The binder, a nanobody, covers a mostly helical face of a mammalian glutathione transferase and the loop at the end of the target chain. This surface mixes aromatic and aliphatic side chains with exposed glutamates.

Target: MCLSFRIDMYTEGIIDLYELFMCVLVTPDKKDTRMALIKDRRQNYYFPVFEKVLKSHGQDYLAGNKLSRADIHLVELLYCVEEVDASLLAAFPLLQALKTKISNLPNVKTFL

Starting nanobody: EVQLVESGGGLVQAGGSLRLSCVASGIVLKYALRAWYRQPPGNERDWVATIFYKNTDYADSVKGRFTVSRDNAKNTLYLQMNSLEPEDTATYYCWDHFFDIWGQGTLVTVSS

Co-folded model of the target and the binder:
């Protein structure tokens, strides 16, 4: 299975989660946003799957040792999740490590 | 729906300064990857600057003269342009990585 196909699959899963998350974000009160995120059980499928992908290959990024668009999309979402309630990420140390690594990228031009 | 609207363009003399703004409306992700591009008259669109989380990067031609920043509370991306040169004449666009959307552009004309 080629690398680009797996990257596309991850990206589509993240986009599905983004669409649900975006519906929640139309409410400006963070408390209401947090409650909607807790009620949406799709995050309970996607975050464990991404954590398992990272654990299974033991490398830095979703697709392995290469940074891809999927990693950026995931971390963009994780910033919002963390701002609403950082405890939602407590069970996912590899996602947190990914977020930290992506947050400190010195050369963001590579994805342009 | 997410929309980007640039403003702050205009006519300025060489050596002058302008600050461009890009206001995001709709639901936007805090700390998302955003960029400024420019299209000189009769030329292709060129990358200018990128911001992701708290990291910034710049095209060599604008380093030291341009500064990209954002105000997450106002959903606004800025481009501070100092020491403007006639070669900086272009329509400036902002871009959001997450939704892959562009603003309509704002024209900057730098006269000698």
């Amino acid at each position: 299975m080629c690398l680009s196909f797996r990257i596309d699959m991850y990206t589509e899963g993240i986009i599905d989660l983004y669409e649900l998350f975006m519906c929640v974000l139309v409410t400006p009160d963070k408390k209401d946003t947090r409650m909607a995120l807790i009620k949406d059980r799709r995050q309970n499928y996607y975050f464990p799957v991404f954590e398992k992908v990272l654990k299974s290959h033991g490398q830095d990024y979703l697709a392995g040792n290469k940074l891809s668009r999927a990693d950026i999309h995931l971390v963009e979402l994780l910033y919002c999740v963390e701002e609403v309630d950082a405890s939602l990420l407590a069970a996912f140390p590899l996602l947190q490590a990914l977020k930290t690594k992506i947050s400190n990228l010195p050369n963001v031009k590579t994805f342009l | 729906e997410v929309q980007l609207v640039e403003s702050g363009g205009g006519l300025v003399q060489a050596g002058g300064s302008l600050r461009l703004s890009c206001v995001a409306s709709g639901i936007v992700l805090k700390y998302a990857l955003r960029a400024w591009y420019r299209q000189p008259p009769g030329n292709e669109r060129d990358w200018v600057a990128t911001i992701f989380y708290k990291n910034t990067d710049y095209a060599d031609s604008v380093k030291g003269r341009f500064t990209v920043s954002r105000d997450n509370a106002k959903n606004t991306l800025y481009l501070q342009m100092n020491s403007l040169e006639p070669e900086d004449t272009a329509t400036y666009y902002c871009w959001d990585h997450f939704f892959d959307i562009w603003g309509q552009g704002t024209l900057v004309t730098v006269s000698s």

Numbering is sequential along each chain and follows no antibody scheme. All structures and binding changes here are computed predictions, and none is measured. Each candidate mutates the best nanobody so far, called the reference, and is compared with it.

The first candidate combines K30I in CDR1 with D57E in CDR2. Binder Lys30 forms a salt bridge with target Glu83, while binder Asp57 only grazes target Asn107 and Lys109. The predicted affinity trails that of the reference. No reliable pose emerges, so losing the charge pair is only a possible cause.

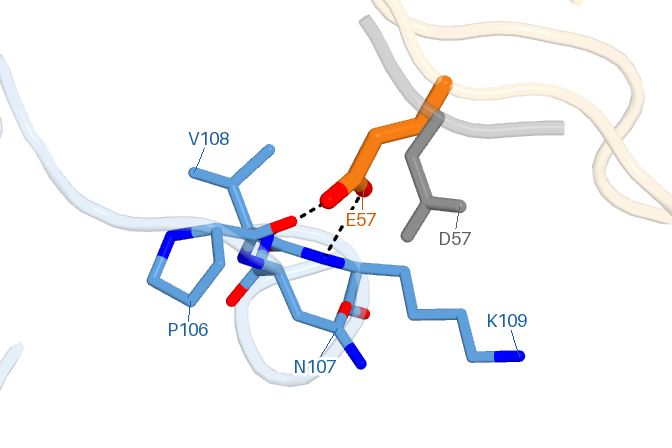
D57E near target Asn107, Val108 and Lys109, with the old side chain gray, the new one orange and target residues blue. Only one of the repeated predictions is pictured each time, with dashes for its possible hydrogen bonds; the discussion ignores those that don't recur across predictions.

Next come L29Y in CDR1 and Y53L in CDR2. Binder Leu29 rests on target Glu76 and Cys80, and binder Tyr53 on target Tyr79 and Ser103. This binder is predicted to stick about as well as the reference, which stays. The new tyrosine finds no steady partner, while the new leucine keeps both contacts. Binder Val28 picks up target Met22 and Leu25, perhaps offsetting losses elsewhere.

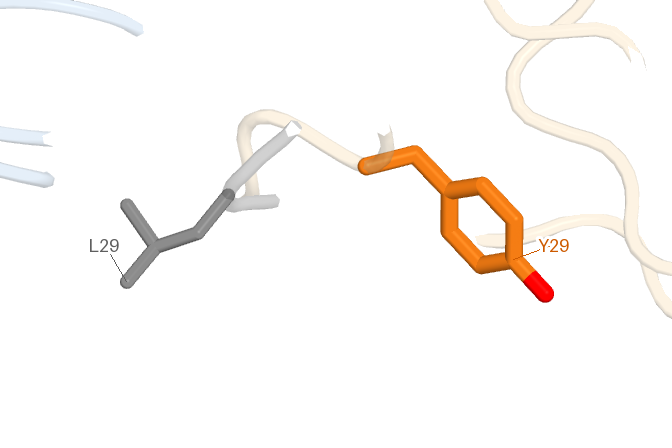
L29Y, with the old binder laid onto the new pose and no target residue close enough to draw.

K30R, L33F and F98K alter CDR1 and CDR3 together. Binder Lys30 pairs with target Glu83; binder Leu33 touches target Leu112 and hydrogen-bonds through its backbone to target Glu76; binder Phe98 lies against target Tyr18 and Glu76. What they produce is far weaker predicted binding. Without a trustworthy pose, the loss cannot be traced to any one mutation.

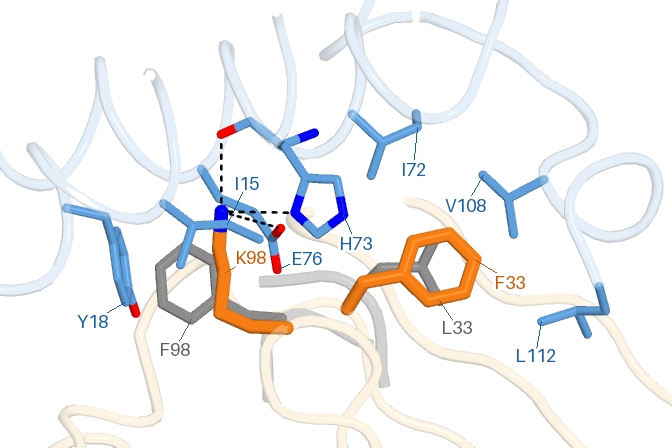
F98K and L33F among target Tyr18, Ile72, Glu76 and Leu112.

I27Q replaces the CDR1 isoleucine lying on target Met22 and Leu25, and F98L removes the ring beside target Tyr18 and Glu76. The computed affinity falls far below that of the reference. The pose is uncertain, though a polar amide may suit that greasy methionine and leucine patch poorly.

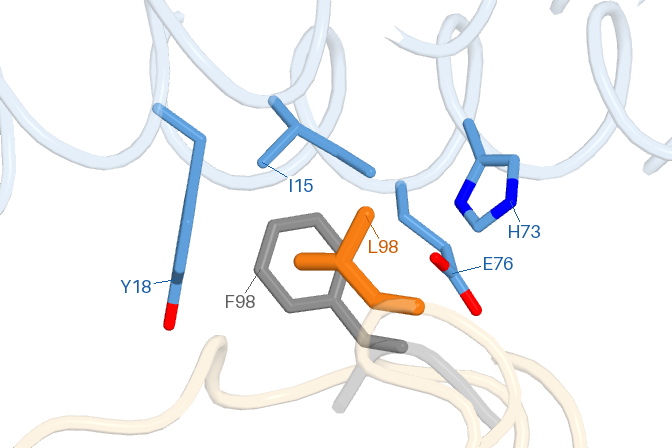
F98L beside target Ile15, Tyr18, His73 and Glu76.

F52L changes a CDR2 ring nestled among target Ile72, Tyr79, Ile102 and Val108, while F99Y changes a CDR3 residue with no steady contact. This binder is expected to stick worse than the reference. The tyrosine gains a hydrogen bond to target Tyr18, but the leucine only brushes target Glu76 and Ile102. It probably underfills the hydrophobic site.

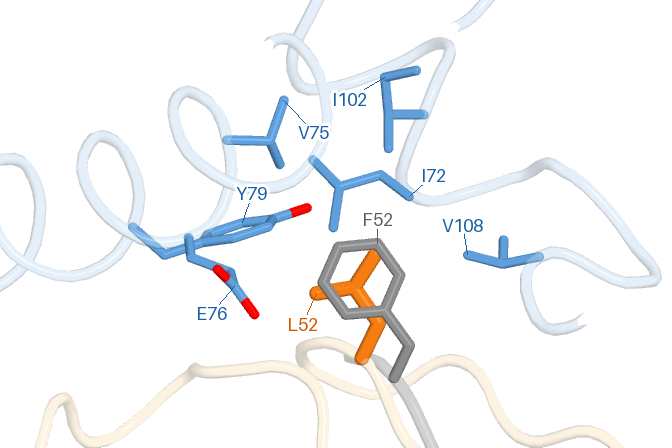
F52L among target Ile72, Tyr79, Ile102 and Val108.

A32S adds a hydroxyl to the CDR1 alanine against target Glu76, and Y53Q replaces the ring on target Tyr79 and Ser103. Predicted binding is essentially unaltered, and the reference stays. The serine makes only glancing contact, and the glutamine still reaches target Tyr79. Together with the Y53L candidate, this suggests that binder position 53 does not need a ring.

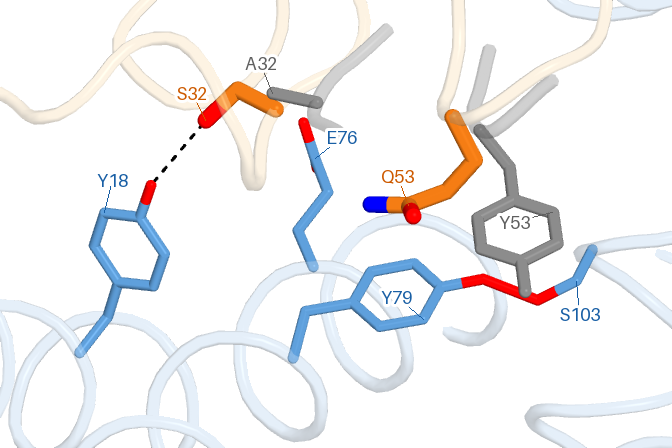
Y53Q and A32S near target Tyr18, Glu76, Tyr79 and Ser103.

D57E returns, now with F98G. Binder Asp57 skims target Asn107 and Lys109, and binder Phe98 leans on target Tyr18 and Glu76. The predicted affinity exceeds that of the reference, and both mutations carry forward. Longer by one methylene, the glutamate hydrogen-bonds to the backbone of target Val108 and Lys109. The glycine makes little contact but may let CDR3 settle more easily. Binder Tyr31 also gains a hydrogen bond to target Glu83. Neither mutation is tested alone, so the credit is shared.

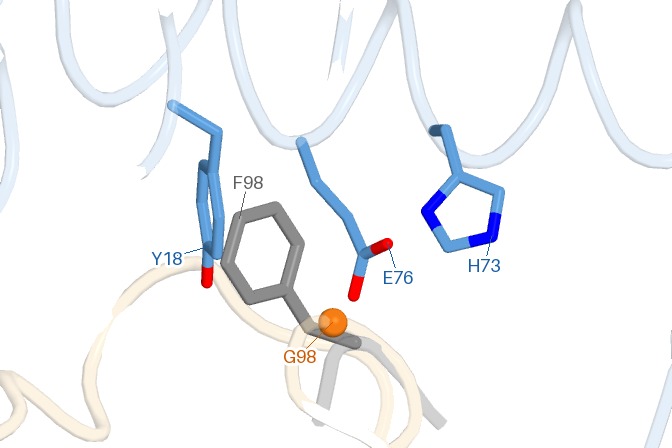
F98G beside target Tyr18, His73 and Glu76.

The next candidate carries Y31V, L33Y and E57D. Binder Tyr31 touches target Tyr79 and Glu83, binder Leu33 meets target Glu76, Val108 and Leu112, and binder Glu57 holds the backbone of the target's terminal loop. This binder is predicted to stick worse than the reference. The valine retains only target Tyr79, while the new tyrosine reaches target Ile72 and hydrogen-bonds to the loop. The shorter aspartate loses its backbone bonds, a plausible cost, as is the lost bond to target Glu83.

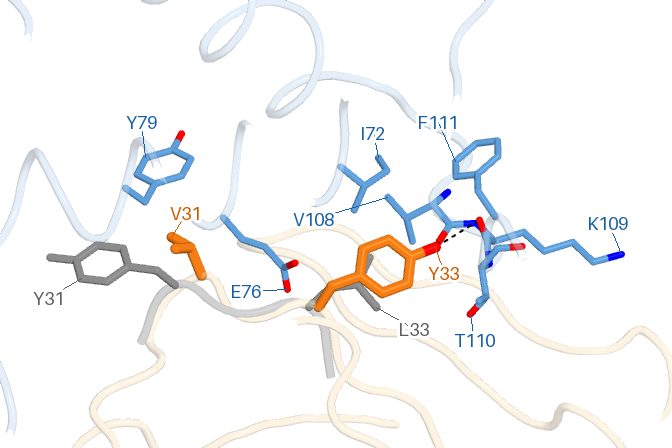
L33Y and Y31V near target Ile72, Glu76, Tyr79 and Val108.

H97T and G98L both sit in CDR3. Binder His97 lies against target Ile72 and His73 and hydrogen-bonds to target Glu76, while binder Gly98 hardly meets the surface. The modelled result is much weaker binding. No dependable pose is found; threonine may be too short to replace the histidine, and leucine may crowd the loop.

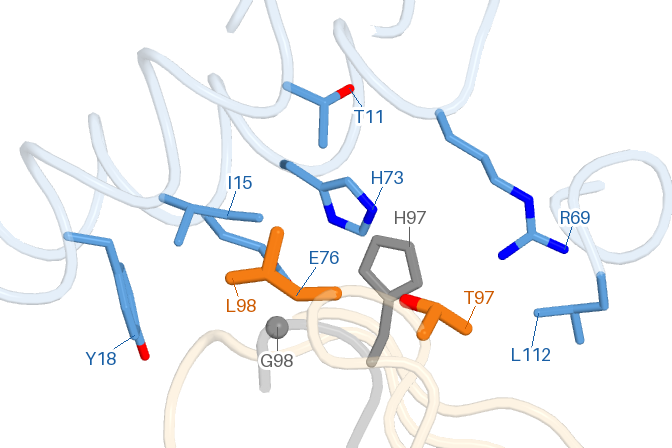
H97T and G98L near target Tyr18, His73, Glu76 and Leu112.

Y31V is now paired with T50L in CDR2. Binder Tyr31 touches target Tyr79 and hydrogen-bonds to target Glu83, and binder Thr50 touches target Leu112. The computed affinity surpasses that of the reference, and both mutations are kept. The valine stays on target Tyr79, and the leucine meets target Lys109, whose long aliphatic stem could suit it. Binder Lys30 regains its packing against target Glu83, so the tyrosine's hydrogen bond appears dispensable.

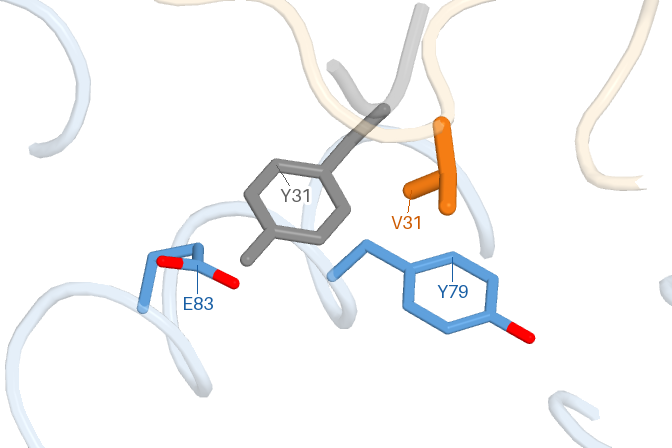
Y31V beside target Tyr79 and Glu83.

A32S, L33Y and Y53H follow. Binder Ala32 grazes target Tyr18 and Glu76, binder Leu33 touches target Leu112 and bonds through its backbone to target Glu76, and binder Tyr53 rests on target Tyr79. This binder is predicted to stick better than the reference, and all three carry forward. The serine settles against target Glu76, and the histidine keeps target Tyr79. The tyrosine preserves the backbone bond and spans target Ile72, Glu76 and Val108. Fuller packing may explain the gain, although L33Y was also in a candidate that fell short.

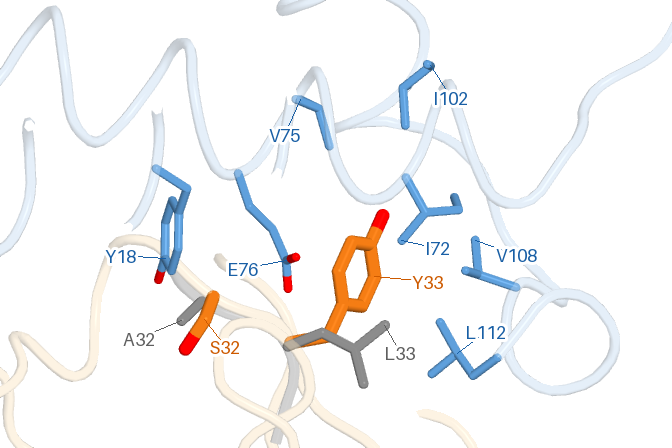
L33Y and A32S near target Tyr18, Ile72, Glu76 and Val108.

H53F and E57H both change CDR2, where binder His53 touches target Tyr79 and binder Glu57 bonds to the backbone of target Asn107, Val108 and Lys109. What they produce is weaker predicted binding. The phenylalanine keeps target Tyr79, but the new histidine bonds instead to the backbone of target Pro106. A carboxylate probably suits the loop's backbone amides better.

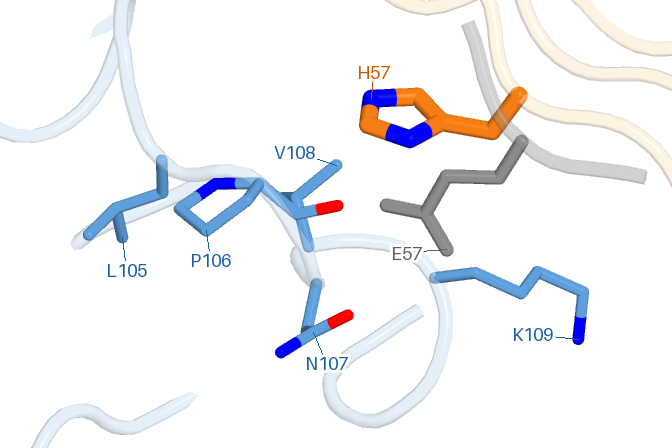
E57H along target Pro106, Asn107, Val108 and Lys109.

V31I enlarges the valine on target Tyr18, Tyr79 and Cys80, and G98L enlarges the glycine skimming target Tyr18 and Glu76. The expected affinity trails that of the reference. The leucine packs against both of those neighbors, and the isoleucine trades target Tyr18 for Met22. However, binder Ile27 and Val28 both lose target Met22, suggesting that the added bulk displaces CDR1.

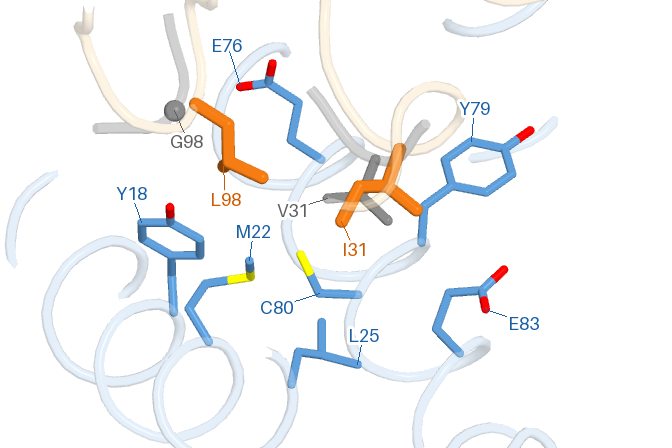
V31I and G98L near target Tyr18, Met22, Tyr79 and Cys80.

F52S removes the ring on target Val75, Tyr79 and Ser103. H97I removes the one that touches target Ile72, His73 and Leu112 and hydrogen-bonds to target Glu76. This binder is predicted to stick far worse than the reference. The model cannot place it with confidence, plausibly because two well-embedded side chains go at once.

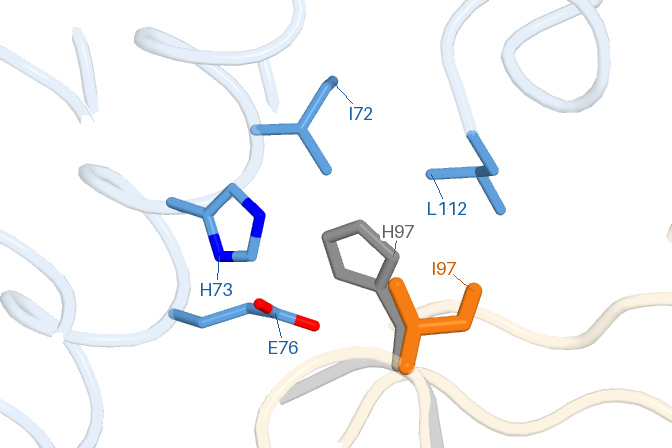
H97I near target Ile72, His73, Glu76 and Leu112, with the variant laid onto the earlier design's pose.

I27T shortens the isoleucine on target Met22, while G98L again adds a side chain near target Tyr18 and Glu76. The computed result is much weaker binding. The threonine hydrogen-bonds to the backbone of target Leu25, and the leucine reaches target Met22, but binder Val28 loses target Met22 and Leu25. The new contacts seem a poor exchange for hydrophobic packing by CDR1.

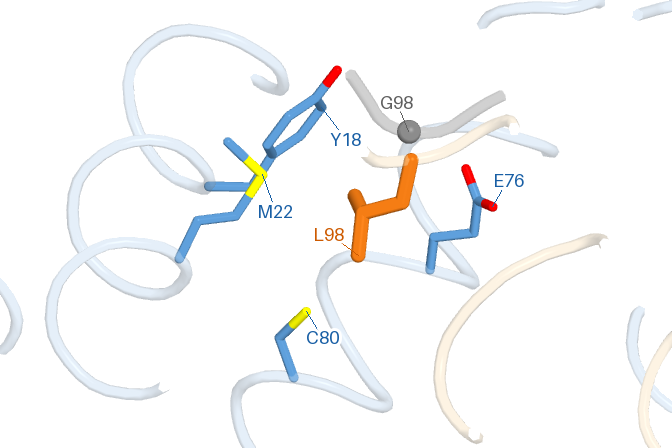
G98L among target Tyr18, Met22, Glu76 and Cys80.

G26A and Y33L both lie in CDR1. Binder Gly26 brushes target Met22 and Val26, and binder Tyr33 spans target Ile72, Glu76 and Val108. The predicted affinity falls below that of the reference. The alanine adds no real contact, and the leucine keeps the backbone bond to target Glu76 but otherwise packs only against target Leu112. This fits a benefit from tyrosine here, though G26A may share the cost.

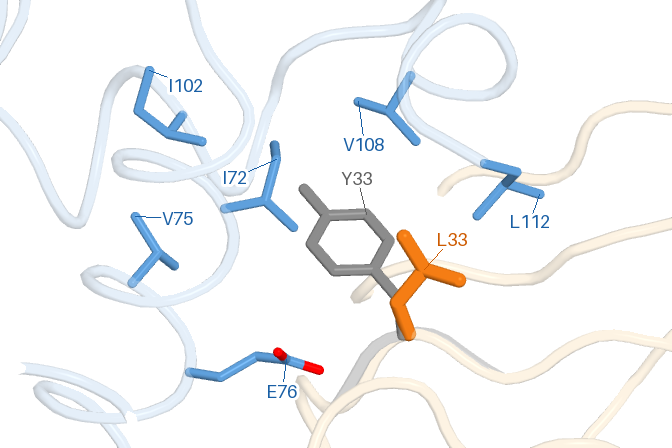
Y33L near target Ile72, Glu76, Val108 and Leu112.

The best design overall carries Y31V, A32S, L33Y, T50L, Y53H, D57E and F98G. It is predicted to bind far better than the starting nanobody, with a confidently modelled interface.

Final nanobody: EVQLVESGGGLVQAGGSLRLSCVASGIVLKVSYRAWYRQPPGNERDWVALIFHKNTEYADSVKGRFTVSRDNAKNTLYLQMNSLEPEDTATYYCWDHGFDIWGQGTLVTVSS

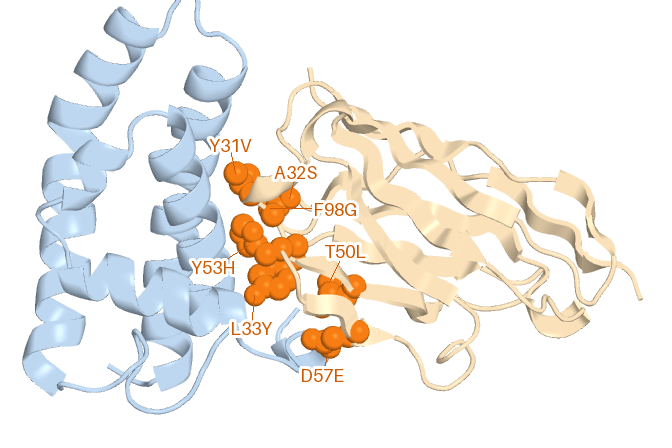
The whole final complex, with the target pale blue, the binder pale orange and side chains that differ from the start as orange spheres.

Because mutations always come in groups, individual preferences remain inferences. Around target Glu76, the predictions favor hydrogen bonds from binder His97 and the backbone of binder Tyr33, whose ring also covers target Ile72 and Val108. They favor a large aromatic at binder position 52 against target Tyr79, with a compact valine at 31 nearby; position 53 appears tolerant. Target Met22 and Leu25 suit hydrophobic residues at binder positions 27 and 28, and target Glu83 pairs with binder Lys30. The target's terminal loop is best served by a glutamate at binder position 57, long enough to reach its backbone, with binder Trp47, Leu50 and Trp95 against target Lys109 and Leu112.

The predictions disfavor polar residues at binder position 27, smaller side chains at 52, replacing the histidine at 97, and leucine in place of glycine at 98, even where that leucine adds contacts.